Engineer: The target is an antibiotic biosynthesis monooxygenase from Pseudomonadota: MSNSVKIIAILTARPGKAEALGTLLDSMVAPSRAEPGNLRWDVWQDQNDPGLFVLDELYTDGEAVIAHRETPHFRNYFSKINDLAERTALVLGSVHVA

The starting antibody Fv is: VH: QVQLQESGPGLVKPSETLSLTCTVSGFSRNEEPNHWVRQAPGKGLEWLGVISYYGFTVYNTPFTSRLTISVDTSKNQFSLKLSSVTAADTAVYYCARNDLSFEAHWGQGTLVTVSS VL: EIVLTQSPDFQSVTPKEKVTITCRASQSVGSNLHWYQQKPDQSPKLLIKHASELASGIPSRFSGSGSGTDFTLTINSLEAEDAATYYCQQREYFPRTFGQGTKLEIK

Predicted structure:
């Protein structure tokens, strides 16, 4: 069994906020991927709704998730995200992962 | 403003379980981890462990067999249990967290004395 | 486990003097090194975050520097209220660890 943790975050930009949301998410990519326990930090956008984004995050374990949430870049992101988007996050364990 | 308050019995008998609760109050939307730190009288600070909002825990090595940290997100409460206590576990116990600006918030601390 | 070694353990100082406290990590912690002040019977108070950033409400006479393994807390003009014990903490690795403390007294 893998100890890895998957996080899927669904972000729907509030009216007029899609550009600001995209800019905030862009700022997160390099710092998040540089974290020792980060295995993936990807931003996906819906092909029809430019304000709809999905974050695909993968971490080595729960310890890495705690570390991520204590970083300056996460704190900045989290302080701004609710003003920019409606956010739903799922913290997932593996069931069948290749 | 975010405020933290430790509560629990101040006196615990040897071999029993020390049990504390940290209640977080004030209007906060953050999902910041909650840390436990202790300080024996006249001694330095000792980090005990941390729990995430989602229940992931990390414990300091000496405590891995005796320490349990838990969270009740519906009550904004974080709990600490330390089993099989001895006089060496007498200390002031603090809960602490950082807000989104990385400013620190510590409870006032609660003295727990392990004595017959 | 990351061991943080502070120097000195104790220092008796004269008001208005510049005071330097060092913290050496057993391996690199990047800039994830924080400084706390603790007065008797009080909770620790954050002074410096991330090696060099002043925490909210902390007087500008306090400053921090360093990265990697060698860190310094400086008080540029000591005041009587600065008599306290000072701790460094690293948050780069688990377990989080504190230095042993440096006690400052006023002559």
């Amino acid at each position: 069994m893998s100890n890895s943790v998957k996080i899927i975050a669904i972000l729907t930009a509030r009216p007029g906020k899609a550009e600001a949301l995209g800019t905030l998410l862009d700022s997160m990519v390099a710092p998040s991927r540089a974290e020792p326990g980060n295995l993936r930090w990807d931003v996906w956008q819906d092909q029809n709704d430019p304000g709809l984004f999905v974050l695909d995050e993968l971490y080595t374990d729960g310890e890495a998730v705690i570390a991520h949430r204590e970083t300056p870049h996460f704190r900045n992101y989290f302080s701004k995200i609710n003003d920019l988007a409606e956010r739903t996050a799922l913290v997932l364990g593996s069931v069948h992962v290749a | 403003q975010v405020q933290l308050q430790e509560s629990g019995p101040g006196l615990v008998k040897p071999s029993e379980t020390l049990s504390l609760t940290c209640t977080v109050s004030g209007f906060s939307r953050n999902e910041e981890p909650n840390h436990w730190v202790r300080q024996a009288p006249g001694k330095g600070l000792e980090w005990l462990g941390v729990i995430s909002y989602y229940g992931f825990t990390v414990y300091n090595t000496p405590f891995t067999s005796r320490l349990t940290i838990s969270v009740d997100t519906s009550k904004n409460q974080f709990s600490l249990k330390l089993s099989s206590v001895t006089a060496a576990d007498t200390a002031v116990y603090y809960c602490a967290r950082n807000d989104l600006s990385f400013e620190a918030h510590w409870g006032q601390g609660t003295l727990v004395t392990v004595s017959s | 486990e990351i061991v943080l070694t502070q120097s000195p353990d104790f220092q008796s100082v004269t008001p208005k003097e510049k005071v330097t406290i060092t913290c050496r990590a057993s391996q690199s912690v990047g800039s994830n090194l924080h400084w706390y002040q603790q007065k008797p019977d009080q909770s620790p108070k954050l002074l410096i975050k991330h090696a060099s950033e002043l925490a909210s409400g902390i007087p500008s006479r306090f400053s921090g520097s360093g990265s990697g393994t060698d860190f310094t807390l400086t008080i540029n003009s000591l005041e009587a209220e600065d008599a306290a014990t000072y701790y460094c903490q690293q948050r780069e690795y688990f377990p989080r660890t504190f230095g042993q403390g440096t006690k400052l007294e006023i002559k």

Analyst: Every structure and binding effect here is a computed prediction, plausible perhaps, but never measured.

Engineer: With the heavy chain (HC) and light chain (LC) each numbered sequentially, the first step is HC F56W. What happens?

Analyst: Predicted binding is much weaker. HC F56, in CDR-H2, rests on a hydrophobic patch formed by target V5, G62, V65, I66 and V91. With tryptophan, the antibody cannot be placed reliably, perhaps because the larger ring does not fit. The starting design remains the template.

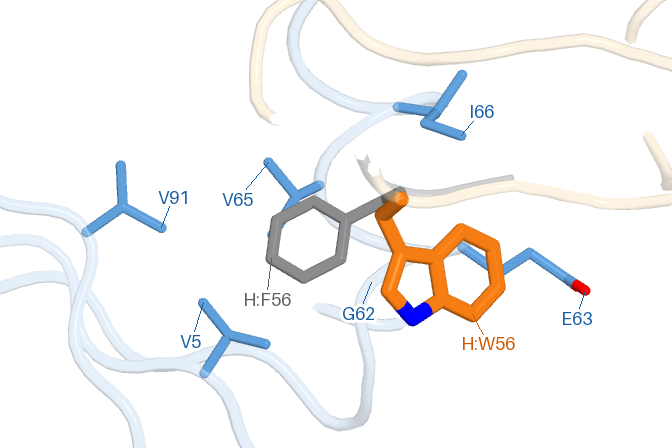
HC F56W laid onto the template's pose, with the old side chain gray, the new one orange, and target V5, G62, E63, V65, I66 and V91 blue. These views use one predicted model apiece and draw its polar contacts as dashes; only those that persist from model to model count as bonds in the text.

Engineer: What about LC R91K, in CDR-L3?

Analyst: It is predicted to boost binding and becomes the template. The arginine forms a salt bridge with target E70 but also lies near the positive target R75. Lysine only grazes E70 and avoids that repulsion. HC N98 gains a backbone hydrogen bond to target R75, and HC F102 reaches target E70 and P72. These changes may outweigh the lost bridge.

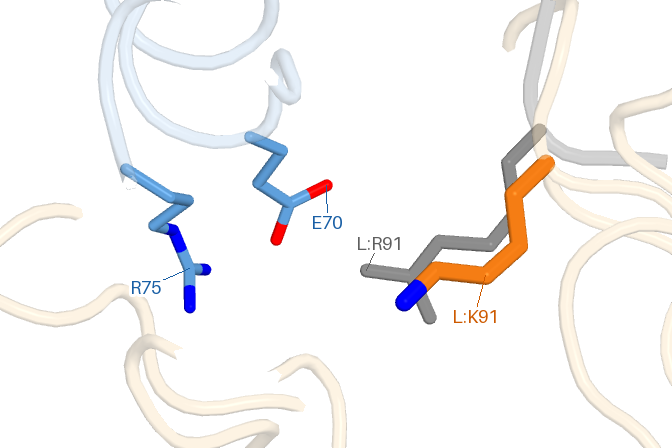
LC R91K beside target E70 and R75.

Engineer: How does HC F56V fare?

Analyst: It is predicted to diminish binding greatly, so the template stands. No dependable binding mode emerges. Valine is hydrophobic, but probably too short to cover the patch that phenylalanine spans.

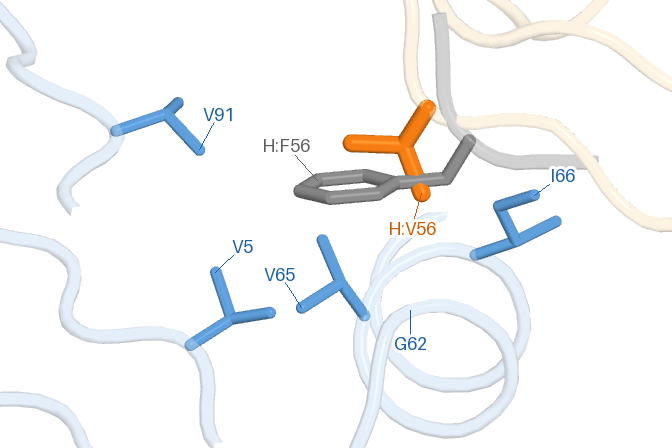
HC F56V with target V5, G62, V65, I66 and V91.

Engineer: And HC N98D, in CDR-H3?

Analyst: Predicted binding is about the same, and the mutation is not kept. The backbone hydrogen bond to target R75 gives way to a marginal contact. A negative charge near that arginine might offset the loss.

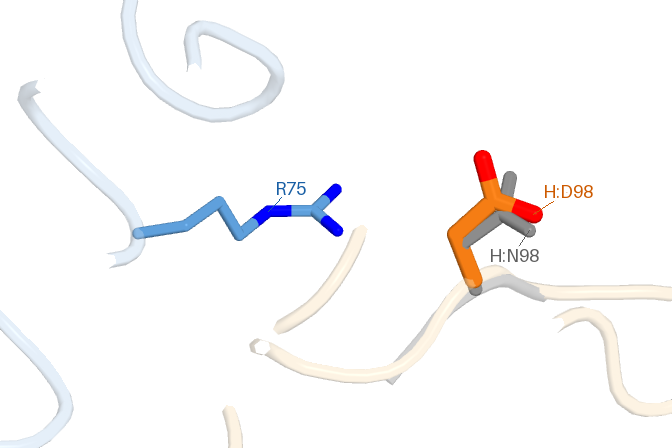
HC N98D beside target R75.

Engineer: What does HC Y54D do in CDR-H2?

Analyst: Predicted binding is much stronger, making this the new template. Tyrosine leans on target V91, whereas aspartate forms a salt bridge with target R69. HC E31 also picks up contact with target F74. Pairing with the arginine appears more valuable here than covering the valine.

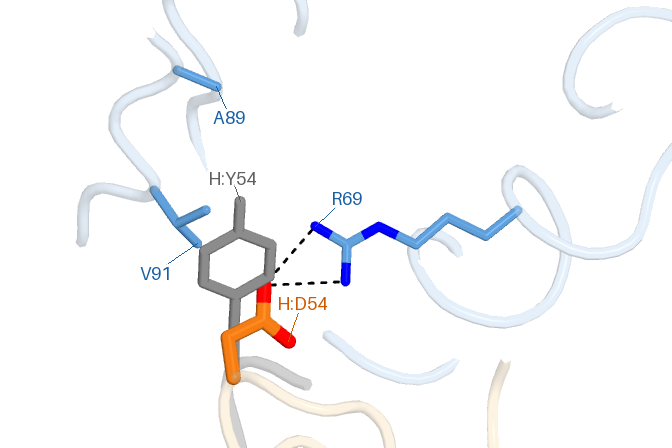
HC Y54D with target R69, A89 and V91.

Engineer: What comes of HC F102R, in CDR-H3?

Analyst: Predicted binding weakens sharply, so phenylalanine stays. Its ring lies against target E70, T71, P72 and R75, while arginine retains only the R75 contact. Lost packing and neighboring positive charges are both likely costs.

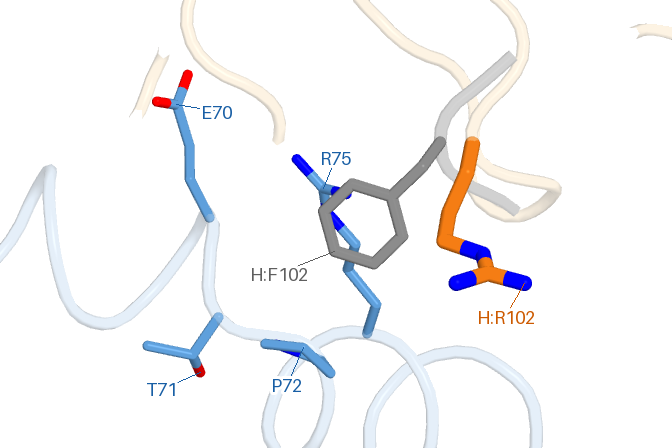
HC F102R with target E70, T71, P72 and R75.

Engineer: This step combines HC R29M/E31D/N98P, across CDR-H1 and CDR-H3. What is the result?

Analyst: Predicted binding is weaker, and none is carried forward. HC E31 bridges to target R69 and R87 and touches F74 and F78, but the shorter aspartate keeps only F78. HC M29 loses the arginine's contact with target F78. The backbone hydrogen bonds from HC N98 and D99 to target R75 disappear, and HC L100 leaves target F78 and S79. Any of the three mutations could contribute.

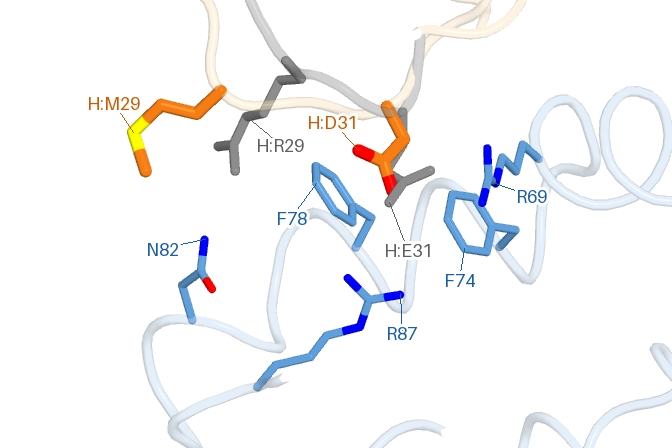
HC R29M/E31D with target R69, F74, F78, N82 and R87.

Engineer: And HC P33Y/F56L/L100E?

Analyst: Together they are predicted to diminish binding greatly, leaving the template unchanged. There, HC P33 sits against target I66 and E70, HC F56 covers the hydrophobic patch, and HC L100 meets target R75, F78 and S79. The variant has no trustworthy placement, so its contacts cannot show which change matters.

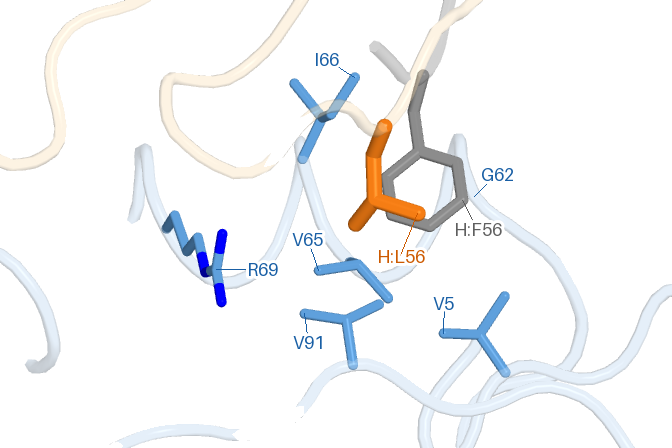
HC F56L with target V5, G62, V65, I66, R69 and V91.

Engineer: What about HC E32Q, in CDR-H1?

Analyst: Predicted binding is much weaker, so the template keeps glutamate. That residue just brushes target R75, and glutamine finds no lasting contact. HC E31 also loses target F74, HC N98 its hydrogen bond to target R75, and HC F102 its packing against target E70. Removing the charge may shift the loops, though the faint original contact hardly explains so large an effect.

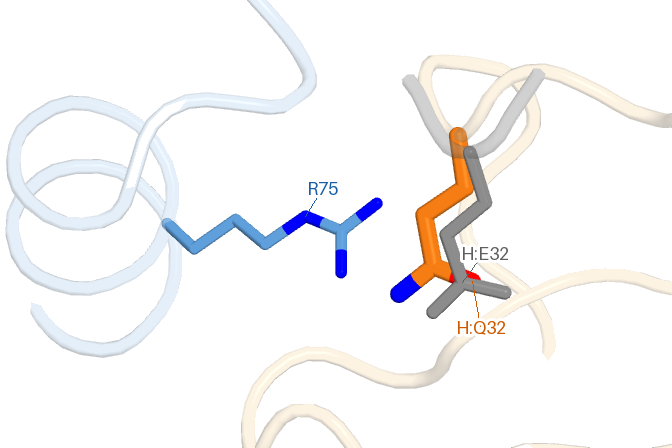
HC E32Q beside target R75.

Engineer: How does HC F56R/T57N/L100R turn out?

Analyst: Binding is predicted to be far weaker, and the set is dropped. The complex has no reliable arrangement. HC T57 only skims target I66 in the template, so the arginines are likelier suspects: one brings charge to the hydrophobic patch, and the other replaces a leucine next to target R75. This step cannot separate their effects.

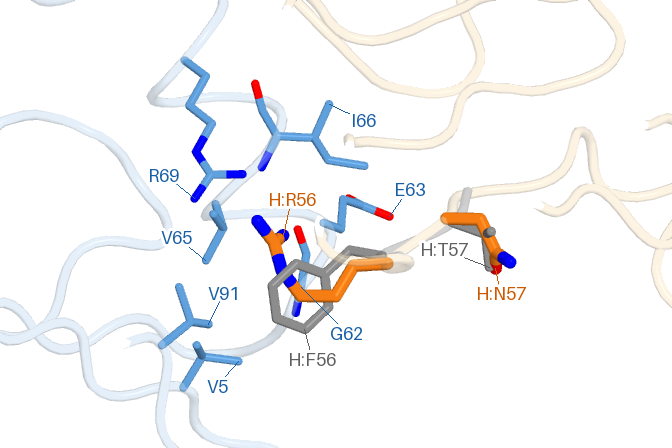
HC F56R/T57N laid onto the template's pose, with target V5, G62, E63, V65, I66, R69 and V91.

Engineer: And HC F56L by itself?

Analyst: It is predicted to diminish binding greatly, so HC F56 stays. Leucine still touches target V65, I66 and V91 but misses V5 and G62. HC E31 also loses its contact with target F74 and its salt bridge to R87. The patch seems to need phenylalanine's reach and flat shape as well as its hydrophobicity.

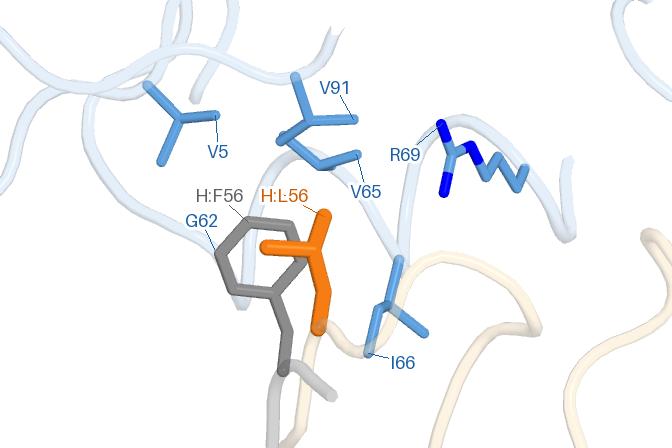
HC F56L with target V5, G62, V65, I66, R69 and V91.

Engineer: What follows from HC R29D/N30D/E32Q, all in CDR-H1?

Analyst: Predicted binding is stronger, and all three enter the template. HC Q32 now hydrogen-bonds to the backbone of target R69 and to R75, which it also lies against. HC D29 only grazes target F78, where arginine packs, and HC D30 brushes target F74 and F78, where asparagine has no stable contact.

LC K91 gains a salt bridge to target E70 while nearing the positive R75. HC N98 loses its bond to target R75, and HC F102 loses target E70 and T71. Since HC E32Q alone greatly weakens predicted binding, context matters: the aspartates may reposition the loop or replace its lost negative charge.

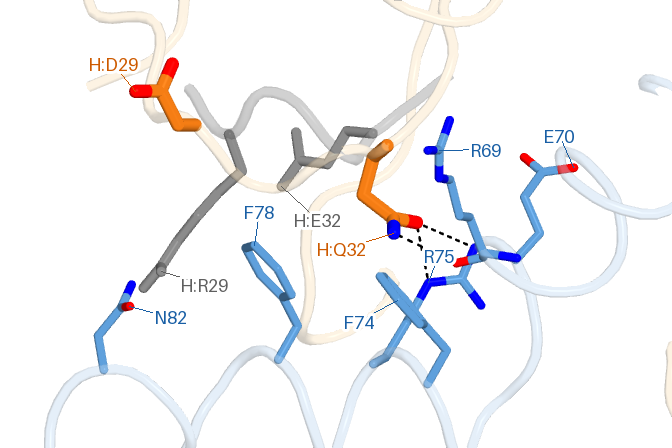
HC R29D/E32Q with target R69, E70, F74, R75, F78 and N82.

Engineer: What happens with the reversion HC D54Y?

Analyst: Predicted binding becomes much weaker, so aspartate is retained. Tyrosine recovers target V91 but gives up the salt bridge with R69, which supports the value of that charge pair in this template too.

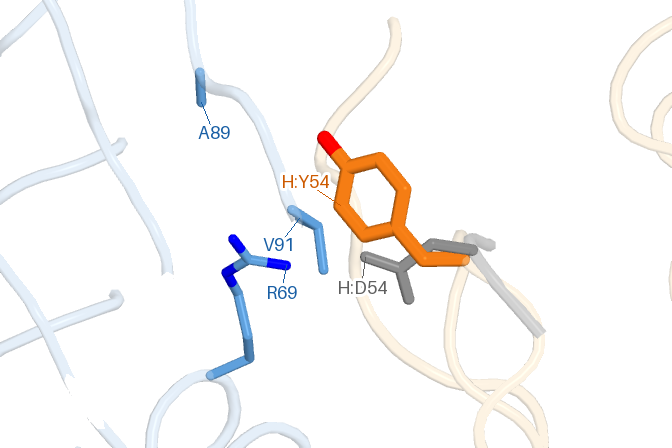
HC D54Y with target R69, A89 and V91.

Engineer: How about HC Q32Y with LC K91N/F94H?

Analyst: The combination is predicted to diminish binding severely and is not kept. It replaces the glutamine that bonds to target R69 and R75, the lysine paired with target E70, and the LC F94 ring that covers target E63, I66 and A67. No credible pose remains, and the cost cannot be assigned to one mutation.

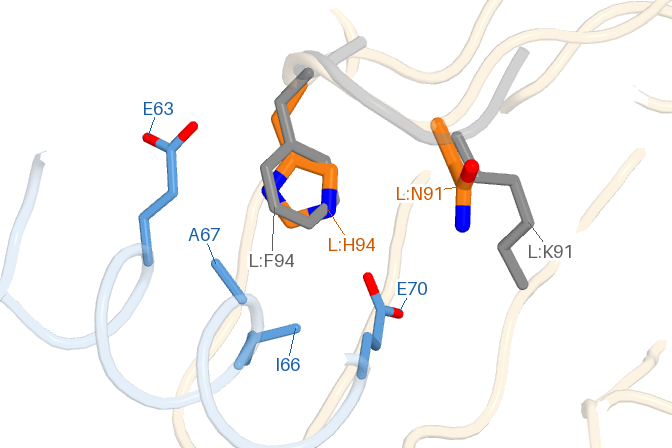
LC K91N/F94H with target E63, I66, A67 and E70.

Engineer: And HC D29H/Y53T/D54E?

Analyst: Predicted binding is essentially unchanged, and the template stands. HC H29 grazes target F78 much as aspartate does. HC T53 loses most of the tyrosine's contact with target R69, while HC E54 preserves the R69 salt bridge and adds packing against target V91. Either acid seems workable, although gains and losses could be cancelling.

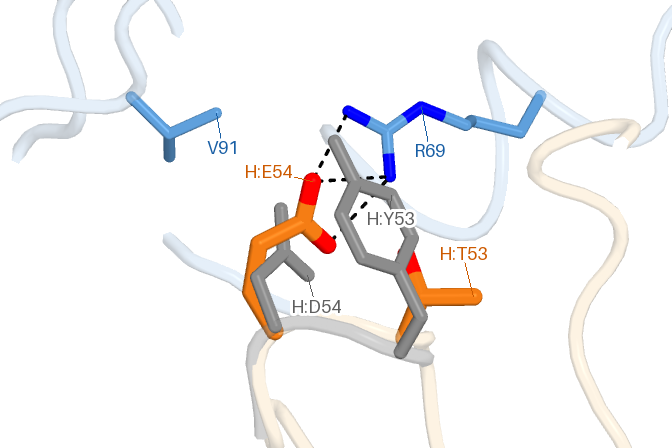
HC Y53T/D54E with target R69 and V91.

Engineer: What does HC P33L/Y53R/L100F do?

Analyst: Predicted binding is far weaker, so these are discarded. HC L33 keeps proline's contacts with target I66 and E70, but HC R53 leaves target R69, possibly through charge repulsion. HC F100 holds target R75 and F78 but misses S79. Although HC F102 gains target P72, HC Q32 loses its bond to the target R69 backbone, and HC S52 loses target I66. No single cause is isolated.

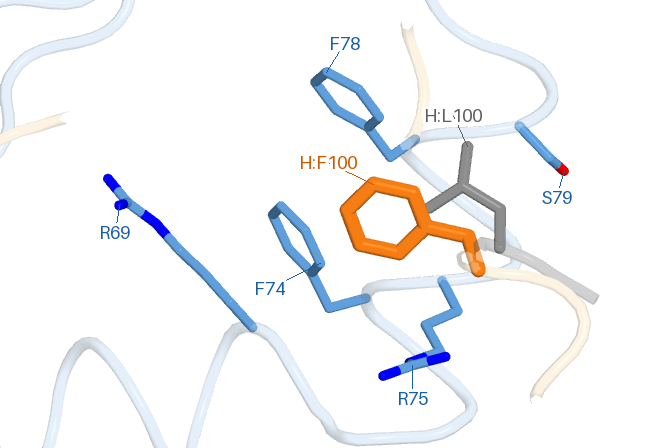
HC L100F with target R69, F74, R75, F78 and S79.

Engineer: Which design is best overall?

Analyst: The one carrying HC R29D/N30D/E32Q/Y54D and LC R91K, with a confidently modelled interface and much stronger predicted binding than the start: VH: QVQLQESGPGLVKPSETLSLTCTVSGFSDDEQPNHWVRQAPGKGLEWLGVISYDGFTVYNTPFTSRLTISVDTSKNQFSLKLSSVTAADTAVYYCARNDLSFEAHWGQGTLVTVSS VL: EIVLTQSPDFQSVTPKEKVTITCRASQSVGSNLHWYQQKPDQSPKLLIKHASELASGIPSRFSGSGSGTDFTLTINSLEAEDAATYYCQQKEYFPRTFGQGTKLEIK

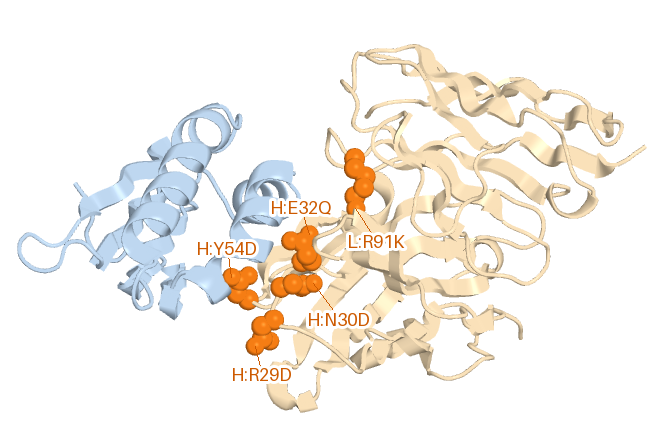
The final complex, with the target pale blue, the binder pale orange and the side chains that differ from the start as orange spheres.

Engineer: What does this target want from a binder?

Analyst: The predictions favor phenylalanine at HC 56 on the patch around target V65, I66 and V91, an acid at HC 54 to pair with target R69, and phenylalanine over arginine at HC 102 beside target R75. They also favor an acidic CDR-H1, with HC E31 reaching target R69 and R87, and HC Q32 only when accompanied by the HC D29/D30 pair.

Target E70 is met by HC H35, LC R96 and LC 91, where lysine is preferred to arginine. HC P33, HC L100 and LC F94 supply nonpolar packing, though none is changed alone. The predictions argue against resizing HC F56, placing arginine near target R75, and giving up the salt bridges to target R69.